The starting design was a 63-residue minibinder against a dienelactone hydrolase family protein from Rummeliibacillus suwonensis. All structures and effects described here came from computer prediction rather than measurement, and real binding may differ.

Target sequence: MKLVQSSNRCIILLHEIYGINEHIKFYANYFFKRGYDVFIPNLLGNEEPYRYNQEQEAYQHFIKEIGFERAYEQVLELIYQCYDKYEDIQIVGFSIGATIAWLCSTENKIAKIFGFYGSRIRQYITIEPRTATFLFYGKHEKAFNSEVLAKELNRKELVSVYIFDGTHGFADPYSTAYCEASTQEILTKYLVL

Starting binder: RKLKPTGETSNVPLTEEQKKEIEEILENSESVKEAVKKLIELFDRFSKETGKFYFPVGVEEED

Predicted structure:
């Protein structure tokens, strides 16, 4: 999926395990209204996104059929297709998309990376970004201690990690986890375009 | 030069009147930038009138 307006700047927008749903379309619109061409690769290959009540099925599909390495290679190819067309390429990713964005952080062709609650970034902790990388976590992650992870990641050059009130998915307006206050703070203060 | 929409259509079914307004903007705009600005404003109006979220349409020049 792409939204083009002859901008000299683009955003590659990376979705969650559910695919390209209303959550992702909301952010695509947000960035498009701010003057960006927006590219939203379908990392699942599905025609229809998974519903939120299909979380386990969506997760198993991603892990077993796709995996982070293949998804990373798909995004890397898109980066190189965009490289000569845009003065500024940024990546914004959510959950698994934030982890994939993190894997791309060694590319010096990317101006900035923004990642929301990339829990699996802890499995790639040895990556040293070559691009300004901004990561946003909820304080109340169930699978890991986000404050401990943030402290470790913040030791890295070019990495800035921020903790907000909320749980996994707090930036998704269509989720019961949505925290408007935290999301608006990020969009207005930290995700400066 | 002619302007054409890019990507998928709106996630909300468009009425014939809404489709006509989109077509008029694409036909009458002198540039991609002008068309995009008008379409963003048009889709914001659609959202206010209906209470639904309308996914925007990208614009490019035809060959």
């Amino acid at each position: 999926m792409k939204l083009v307006q002859s901008s000299n700047r683009c955003i590659i927008l990376l979705h969650e395990i559910y695919g390209i749903n209303e959550h992702i379309k909301f952010y695509a619109n947000y960035f498009f209204k701010r003057g960006y061409d927006v590219f939203i690769p379908n990392l699942l290959g599905n025609e229809e996104p998974y519903r939120y009540n299909q979380e386990q099925e969506a997760y198993q599909h991603f892990i077993k059929e796709i995996g982070f390495e293949r998804a990373y290679e798909q995004v890397l190819e898109l980066i190189y297709q965009c490289y000569d067309k845009y003065e500024d390429i940024q990546i914004v990713g959510f959950s698994i998309g934030a982890t994939i964005a993190w894997l791309c952080s060694t590319e010096n062709k990317i101006a900035k990376i923004f990642g929301f609650y990339g829990s699996r970034i802890r499995q790639y902790i040895t990556i040293e970004p070559r691009t300004a990388t901004f990561l946003f976590y909820g304080k109340h992650e169930k699978a890991f201690n986000s404050e401990v992870l943030a402290k470790e990641l913040n030791r890295k050059e070019l990495v800035s990690v921020y903790i907000f009130d909320g749980t996994h998915g707090f930036a998704d307006p269509y989720s019961t986890a949505y925290c408007e206050a935290s999301t608006q703070e990020i969009l207005t203060k930290y995700l400066v375009l | 030069r002619k302007l054409k929409p890019t990507g998928e259509t709106s996630n909300v079914p468009l009425t014939e009147e809404q489709k006509k307004e989109i077509e008029e903007i694409l036909e009458n705009s002198e540039s991609v930038k002008e068309a995009v600005k008008k379409l963003i404003e048009l889709f914001d109006r659609f959202s206010k009138e209906t209470g639904k979220f309308y996914f925007p349409v990208g614009v490019e020049e035809e060959d």

The binder lay across the target's N-terminal strand and a neighbouring helix. Its Val59 paired backbones with target Val4, while its second helix set Val32, Val36 and Ile40 against target Gln5, Ser6, Phe32 and Lys33. Binder loop residues Phe53, Phe55 and Pro56 covered the target helix, and binder Glu8 and Asp44 formed salt bridges with target Lys25 and Lys33, respectively. Each round mutated the best design so far, called the reference.

## Round 1: Thr6 and Phe55

The binder received methionine in place of both Thr6, which touched target Val4, and Phe55, which lay against target Met1, Leu3, Lys25 and Ala28. With these mutations, binding was predicted to weaken. No reliable pose emerged. Flexible methionine may have replaced the aromatic ring poorly, but neither mutation was tested alone.

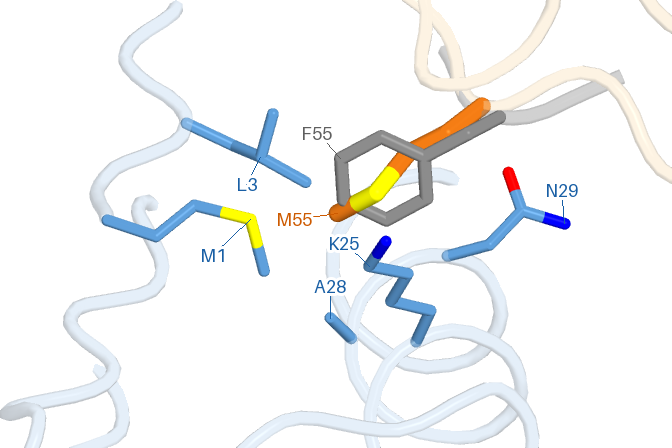
Methionine (orange) in place of Phe55 (gray), with target Met1, Leu3, Lys25, Ala28 and Asn29 (blue). In every panel, a dashed line is a polar contact in that particular model; some don't hold up in repeat predictions, and the text doesn't count them.

## Round 2: Glu8

Proline went in place of binder Glu8, which touched target Met1 and paired with Lys25. The mutation was predicted to leave affinity about unchanged and was not kept. Proline retained only the Met1 contact, while binder Thr6 gained a hydrogen bond to the target's Val4 backbone and binder Glu60 a salt bridge to target Lys2, perhaps offsetting the lost charge pair.

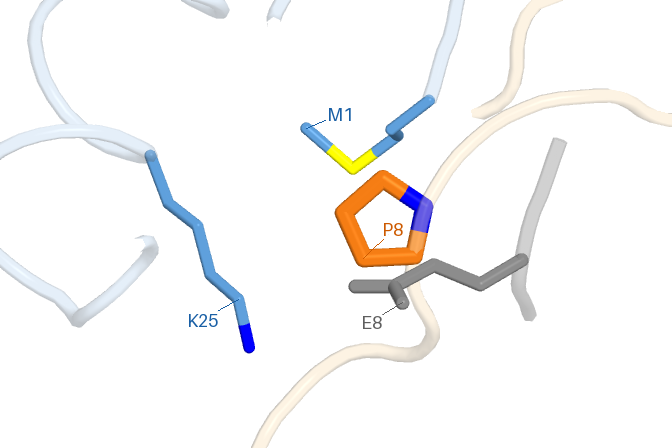
Proline in place of Glu8, with target Met1 and Lys25.

## Round 3: Val36 and Glu60

The binder took leucine in place of Val36, which rested on target Gln5 and Phe32, and arginine in place of Glu60, which grazed target Val4. The variant's predicted affinity decreased. Its placement was uncertain; leucine may have crowded its site, or arginine may have repelled target Lys2.

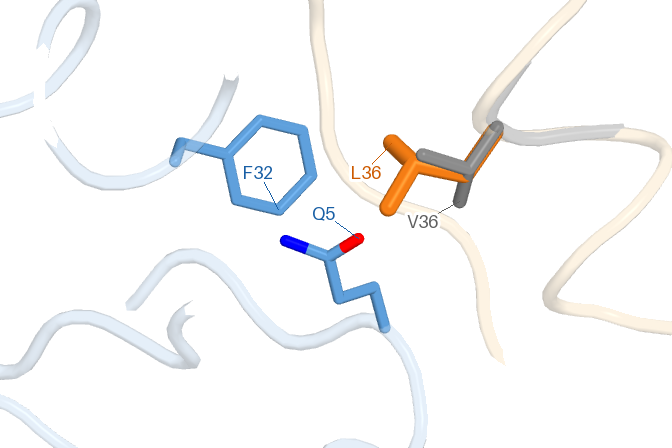
Leucine in place of Val36, overlaid on the reference pose, with target Gln5 and Phe32.

## Round 4: Glu8 and Phe53

Aspartate went in place of binder Glu8, the partner of target Met1 and Lys25, and glutamate in place of Phe53, which covered target Lys25, Phe26 and Asn29. Set against the reference, the variant was a far stronger predicted binder, and both mutations were carried forward.

Asp8 only brushed its old partners, whereas Glu53 lay against target Tyr174 and hydrogen-bonded to it, a pairing that suits a carboxylate and a tyrosine hydroxyl. Binder Phe55 now occupied Phe53's former patch, and Thr6 hydrogen-bonded to the target backbone at Lys2 and Val4, although Pro56 lost target Asn29. This rearrangement probably explained the gain, which could not be assigned to either mutation alone.

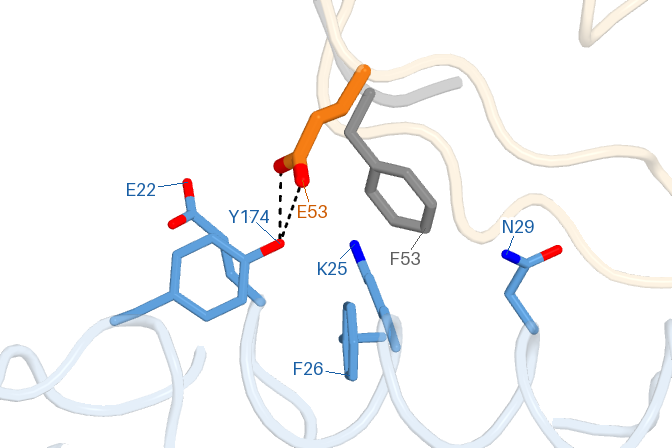
Glutamate in place of Phe53, with target Glu22, Lys25, Phe26, Asn29 and Tyr174.

## Round 5: Ile40 and Glu53

The binder received tryptophan in place of Ile40, which touched target Lys33, and aspartate in place of Glu53, the partner of target Tyr174. In the prediction, this looked like a much worse binder than the reference. Trp40 reached target Phe32 and Lys33, but binder Val36 and Pro56 lost Phe32, Phe55 lost target Lys25, and Asp53 held no stable contact. Aspartate was probably too short for Tyr174, and tryptophan may have displaced its neighbours.

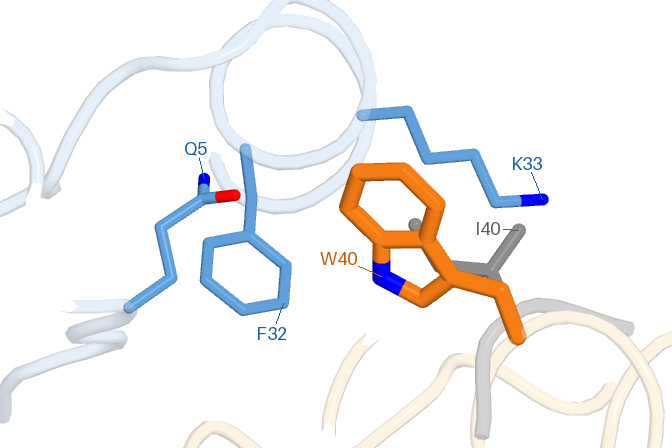
Tryptophan in place of Ile40, with target Gln5, Phe32 and Lys33.

## Round 6: Val36 and Gly58

Asparagine went in place of binder Val36, which sat on target Gln5 and Phe32, and tryptophan in place of Gly58, which skimmed target Leu3, Val4 and Phe32. With both introduced, binding was expected to weaken sharply. The complex could not be modelled confidently. A polar amide may have suited Phe32 poorly, and glycine's site probably lacked room for an indole.

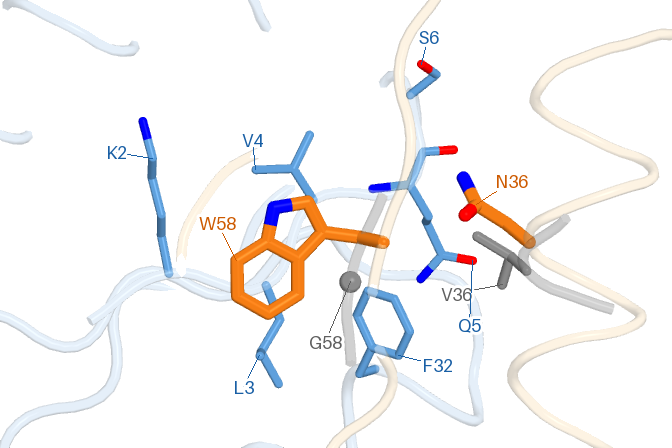
Tryptophan in place of Gly58 and asparagine in place of Val36, with target Lys2 to Ser6 and Phe32.

## Round 7: Asn11 and Phe55

The binder took aspartate in place of Asn11, which touched target Glu22, and tryptophan in place of Phe55, which covered target Lys25, Phe26 and Asn29. The mutations compromised predicted affinity. Asp11 formed a salt bridge with Lys25 but sat near the equally negative Glu22, while Trp55 lost Lys25. Repulsion, lost packing or both may have outweighed the new bridge.

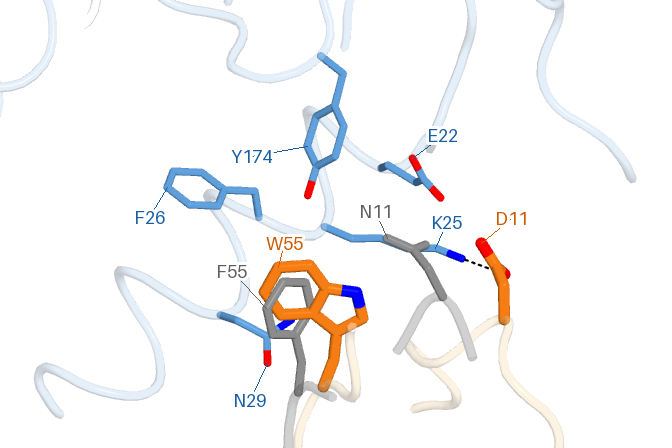
Tryptophan in place of Phe55 and aspartate in place of Asn11, with target Glu22, Lys25, Phe26, Asn29 and Tyr174.

## Round 8: Glu60

Histidine went in place of binder Glu60, which in the reference formed a salt bridge with target Lys2. Computed affinity fell steeply. His60 merely grazed target Val4, and binder Thr6 lost its packing against Lys2 and both hydrogen bonds to the target backbone. The charge pair, which a mostly neutral histidine would not sustain, apparently helped hold the binder along this strand.

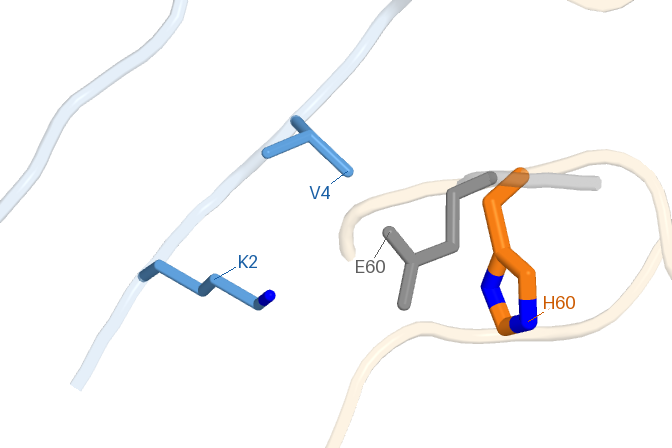
Histidine in place of Glu60, with target Lys2 and Val4.

## Round 9: Asp8 and Phe55

The binder received valine in place of Asp8, which brushed target Met1 and Lys25, and methionine in place of Phe55, which lay on target Lys25, Phe26 and Asn29. Compared with the reference, this was a far weaker predicted binder. No dependable pose was found. As in round 1, losing the ring was a plausible cause, though again not an isolated one.

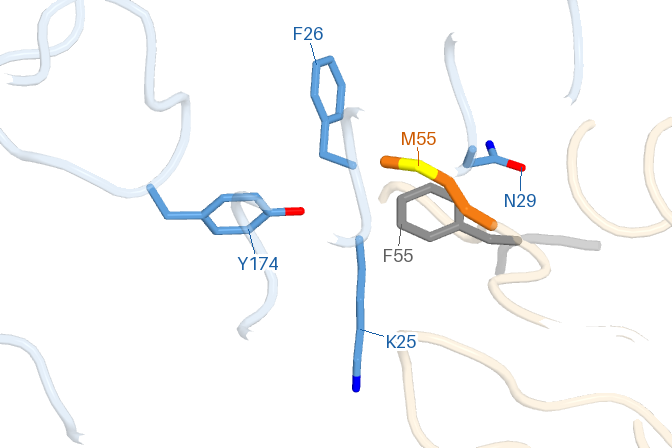
Methionine in place of Phe55, with target Lys25, Phe26, Asn29 and Tyr174.

## Round 10: Thr9 and Ser31

Proline went in place of binder Thr9, which touched target Lys25, and threonine in place of Ser31, which had no lasting target contact. As modelled, the variant looked like a better binder, and it became the reference. Pro9 settled against target Met1 and Leu3, binder Glu60 gained packing against target Val4, and Thr31 stayed off the interface. Proline's nonpolar ring plausibly suited that hydrophobic patch and stiffened the loop, although Thr31 may also have contributed.

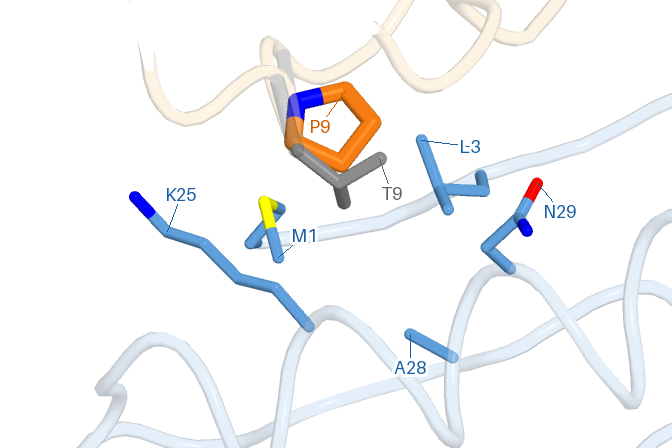
Proline in place of Thr9, with target Met1, Leu3, Lys25, Ala28 and Asn29.

## Round 11: Arg1 and Asp8

The binder took lysine in place of Arg1, which lacked a stable target contact, and glutamate in place of Asp8, which lightly touched target Met1 and Lys25. With this pair introduced, binding was predicted to weaken. Both positions kept the same contact pattern, so the contacts did not explain the loss.

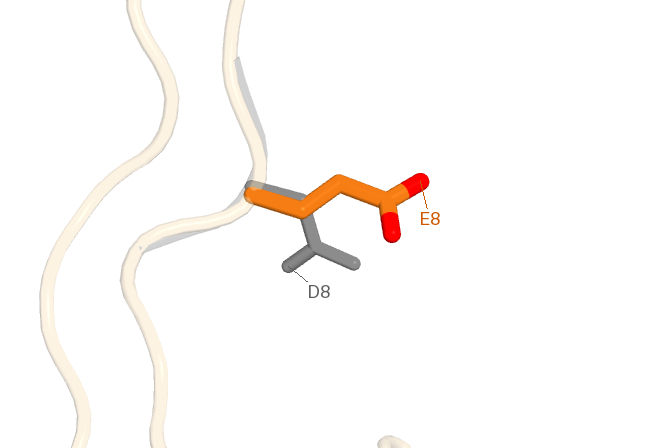
Glutamate in place of Asp8, with no target residue near enough to draw.

## Round 12: Arg1

Lysine in place of binder Arg1, outside the interface, was tried alone. The mutation spared predicted affinity but was not kept. Lysine likewise found no target partner. This pointed to Glu8 as the likely liability in round 11.

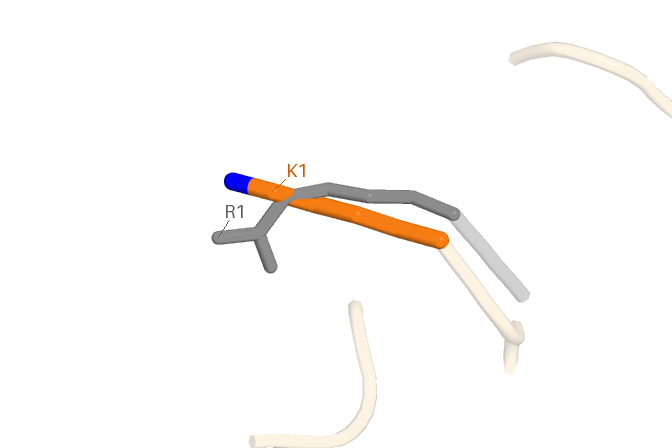
Lysine in place of Arg1, with no target residue in drawing range.

## Round 13: Phe46

Tryptophan went in place of Phe46, a residue of the binder's second helix with no persistent target contact. Predicted affinity increased, and the mutation was carried forward. Trp46 did not engage the target either, so contacts offered no explanation; the larger ring may have steadied the binder's own fold.

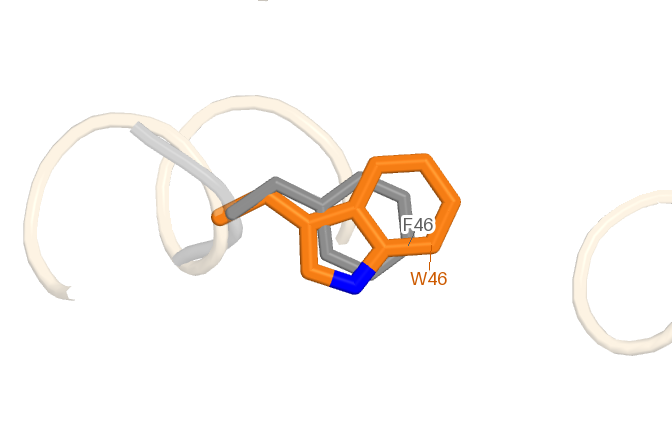
Tryptophan in place of Phe46, with no target residue close enough to show.

## Round 14: Val36 and Glu60

The binder received alanine in place of Val36, which met target Gln5 and Phe32, and tyrosine in place of Glu60, which paired with target Lys2 and touched Val4. Against the reference, the variant was a much weaker computed binder. It had no trustworthy pose. Alanine probably underfilled its site, and tyrosine lacked the charge that round 8 had suggested mattered.

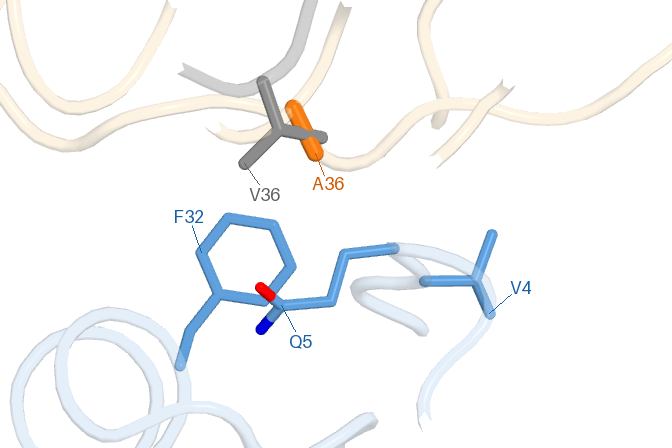
Alanine in place of Val36, with target Val4, Gln5 and Phe32.

## Round 15: Thr6 and Val59

Serine went in place of binder Thr6, which nestled against target Lys2 and Val4 and hydrogen-bonded to their backbone, and arginine in place of Val59, the backbone partner of target Val4. The modelled variant looked like a far worse binder than the reference. It could not be placed reliably. Both mutations removed beta-branched residues, which favor strands, so the pairing with the target may have loosened.

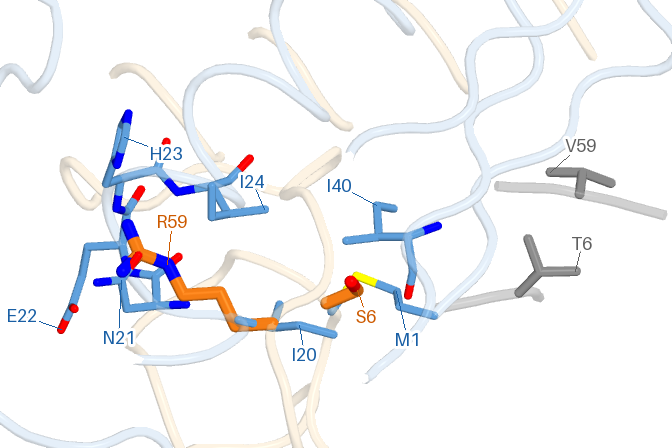
Serine in place of Thr6 and arginine in place of Val59, overlaid on the reference pose, with target Met1, Ile20 to Ile24 and Ile40.

## Round 16: Phe55

Lysine went in place of binder Phe55, which rested on target Lys25, Phe26 and Asn29. With this mutation, binding was expected to weaken greatly. No convincing pose remained, probably because lysine removed the aromatic surface and brought a positive charge beside target Lys25.

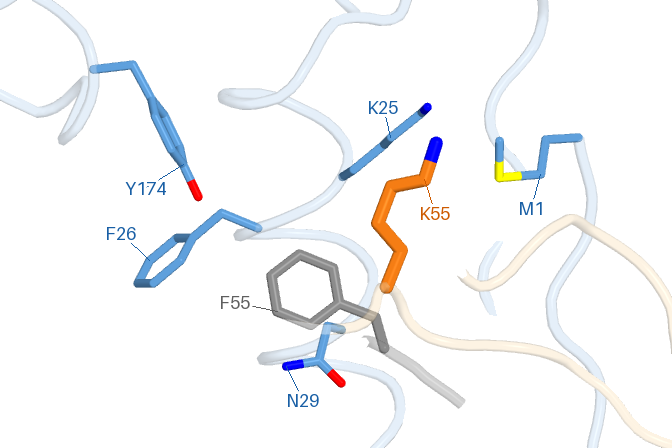
Lysine in place of Phe55, overlaid on the reference pose, with target Met1, Lys25, Phe26, Asn29 and Tyr174.

## The resulting design

The best design came from round 13 and was predicted to bind far better than the start. It carried the new residues Asp8, Pro9, Thr31, Trp46 and Glu53.

Final binder: RKLKPTGDPSNVPLTEEQKKEIEEILENSETVKEAVKKLIELFDRWSKETGKEYFPVGVEEED

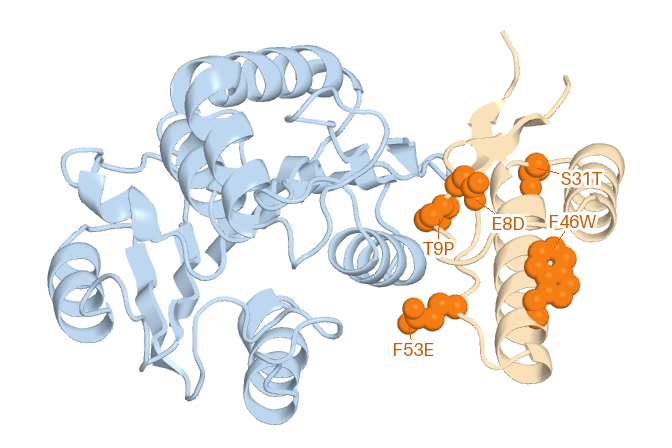
The final complex, with the target pale blue, the binder pale orange and the mutated side chains as orange spheres.

Along the target's N-terminal strand, the predictions favored backbone hydrogen bonding through binder Thr6, Gly7 and Val59, with beta-branched side chains at 6 and 59. They also favored a negative Glu60 beside target Lys2 and a compact, nonpolar Pro9 against target Met1 and Leu3.

Elsewhere, they favored an aromatic Phe55 on target Lys25, Phe26 and Asn29, and modest nonpolar side chains at binder positions 32, 36 and 56 across target Gln5, Ser6, Phe32 and Lys33. Binder Asp44 supplied a negative partner for Lys33, Glu53 had the length to reach target Tyr174, and Asn11 stayed neutral beside target Glu22. Binder Trp46, and probably Asp8, were preferred for reasons the contacts did not reveal.

The clearest things to avoid in the predictions were lysine at binder position 55 and histidine at 60. Paired mutations also argued, less firmly, against bulk at 40 or 58, an acid at 11, a shorter acid at 53, and changing the size or polarity of Val36.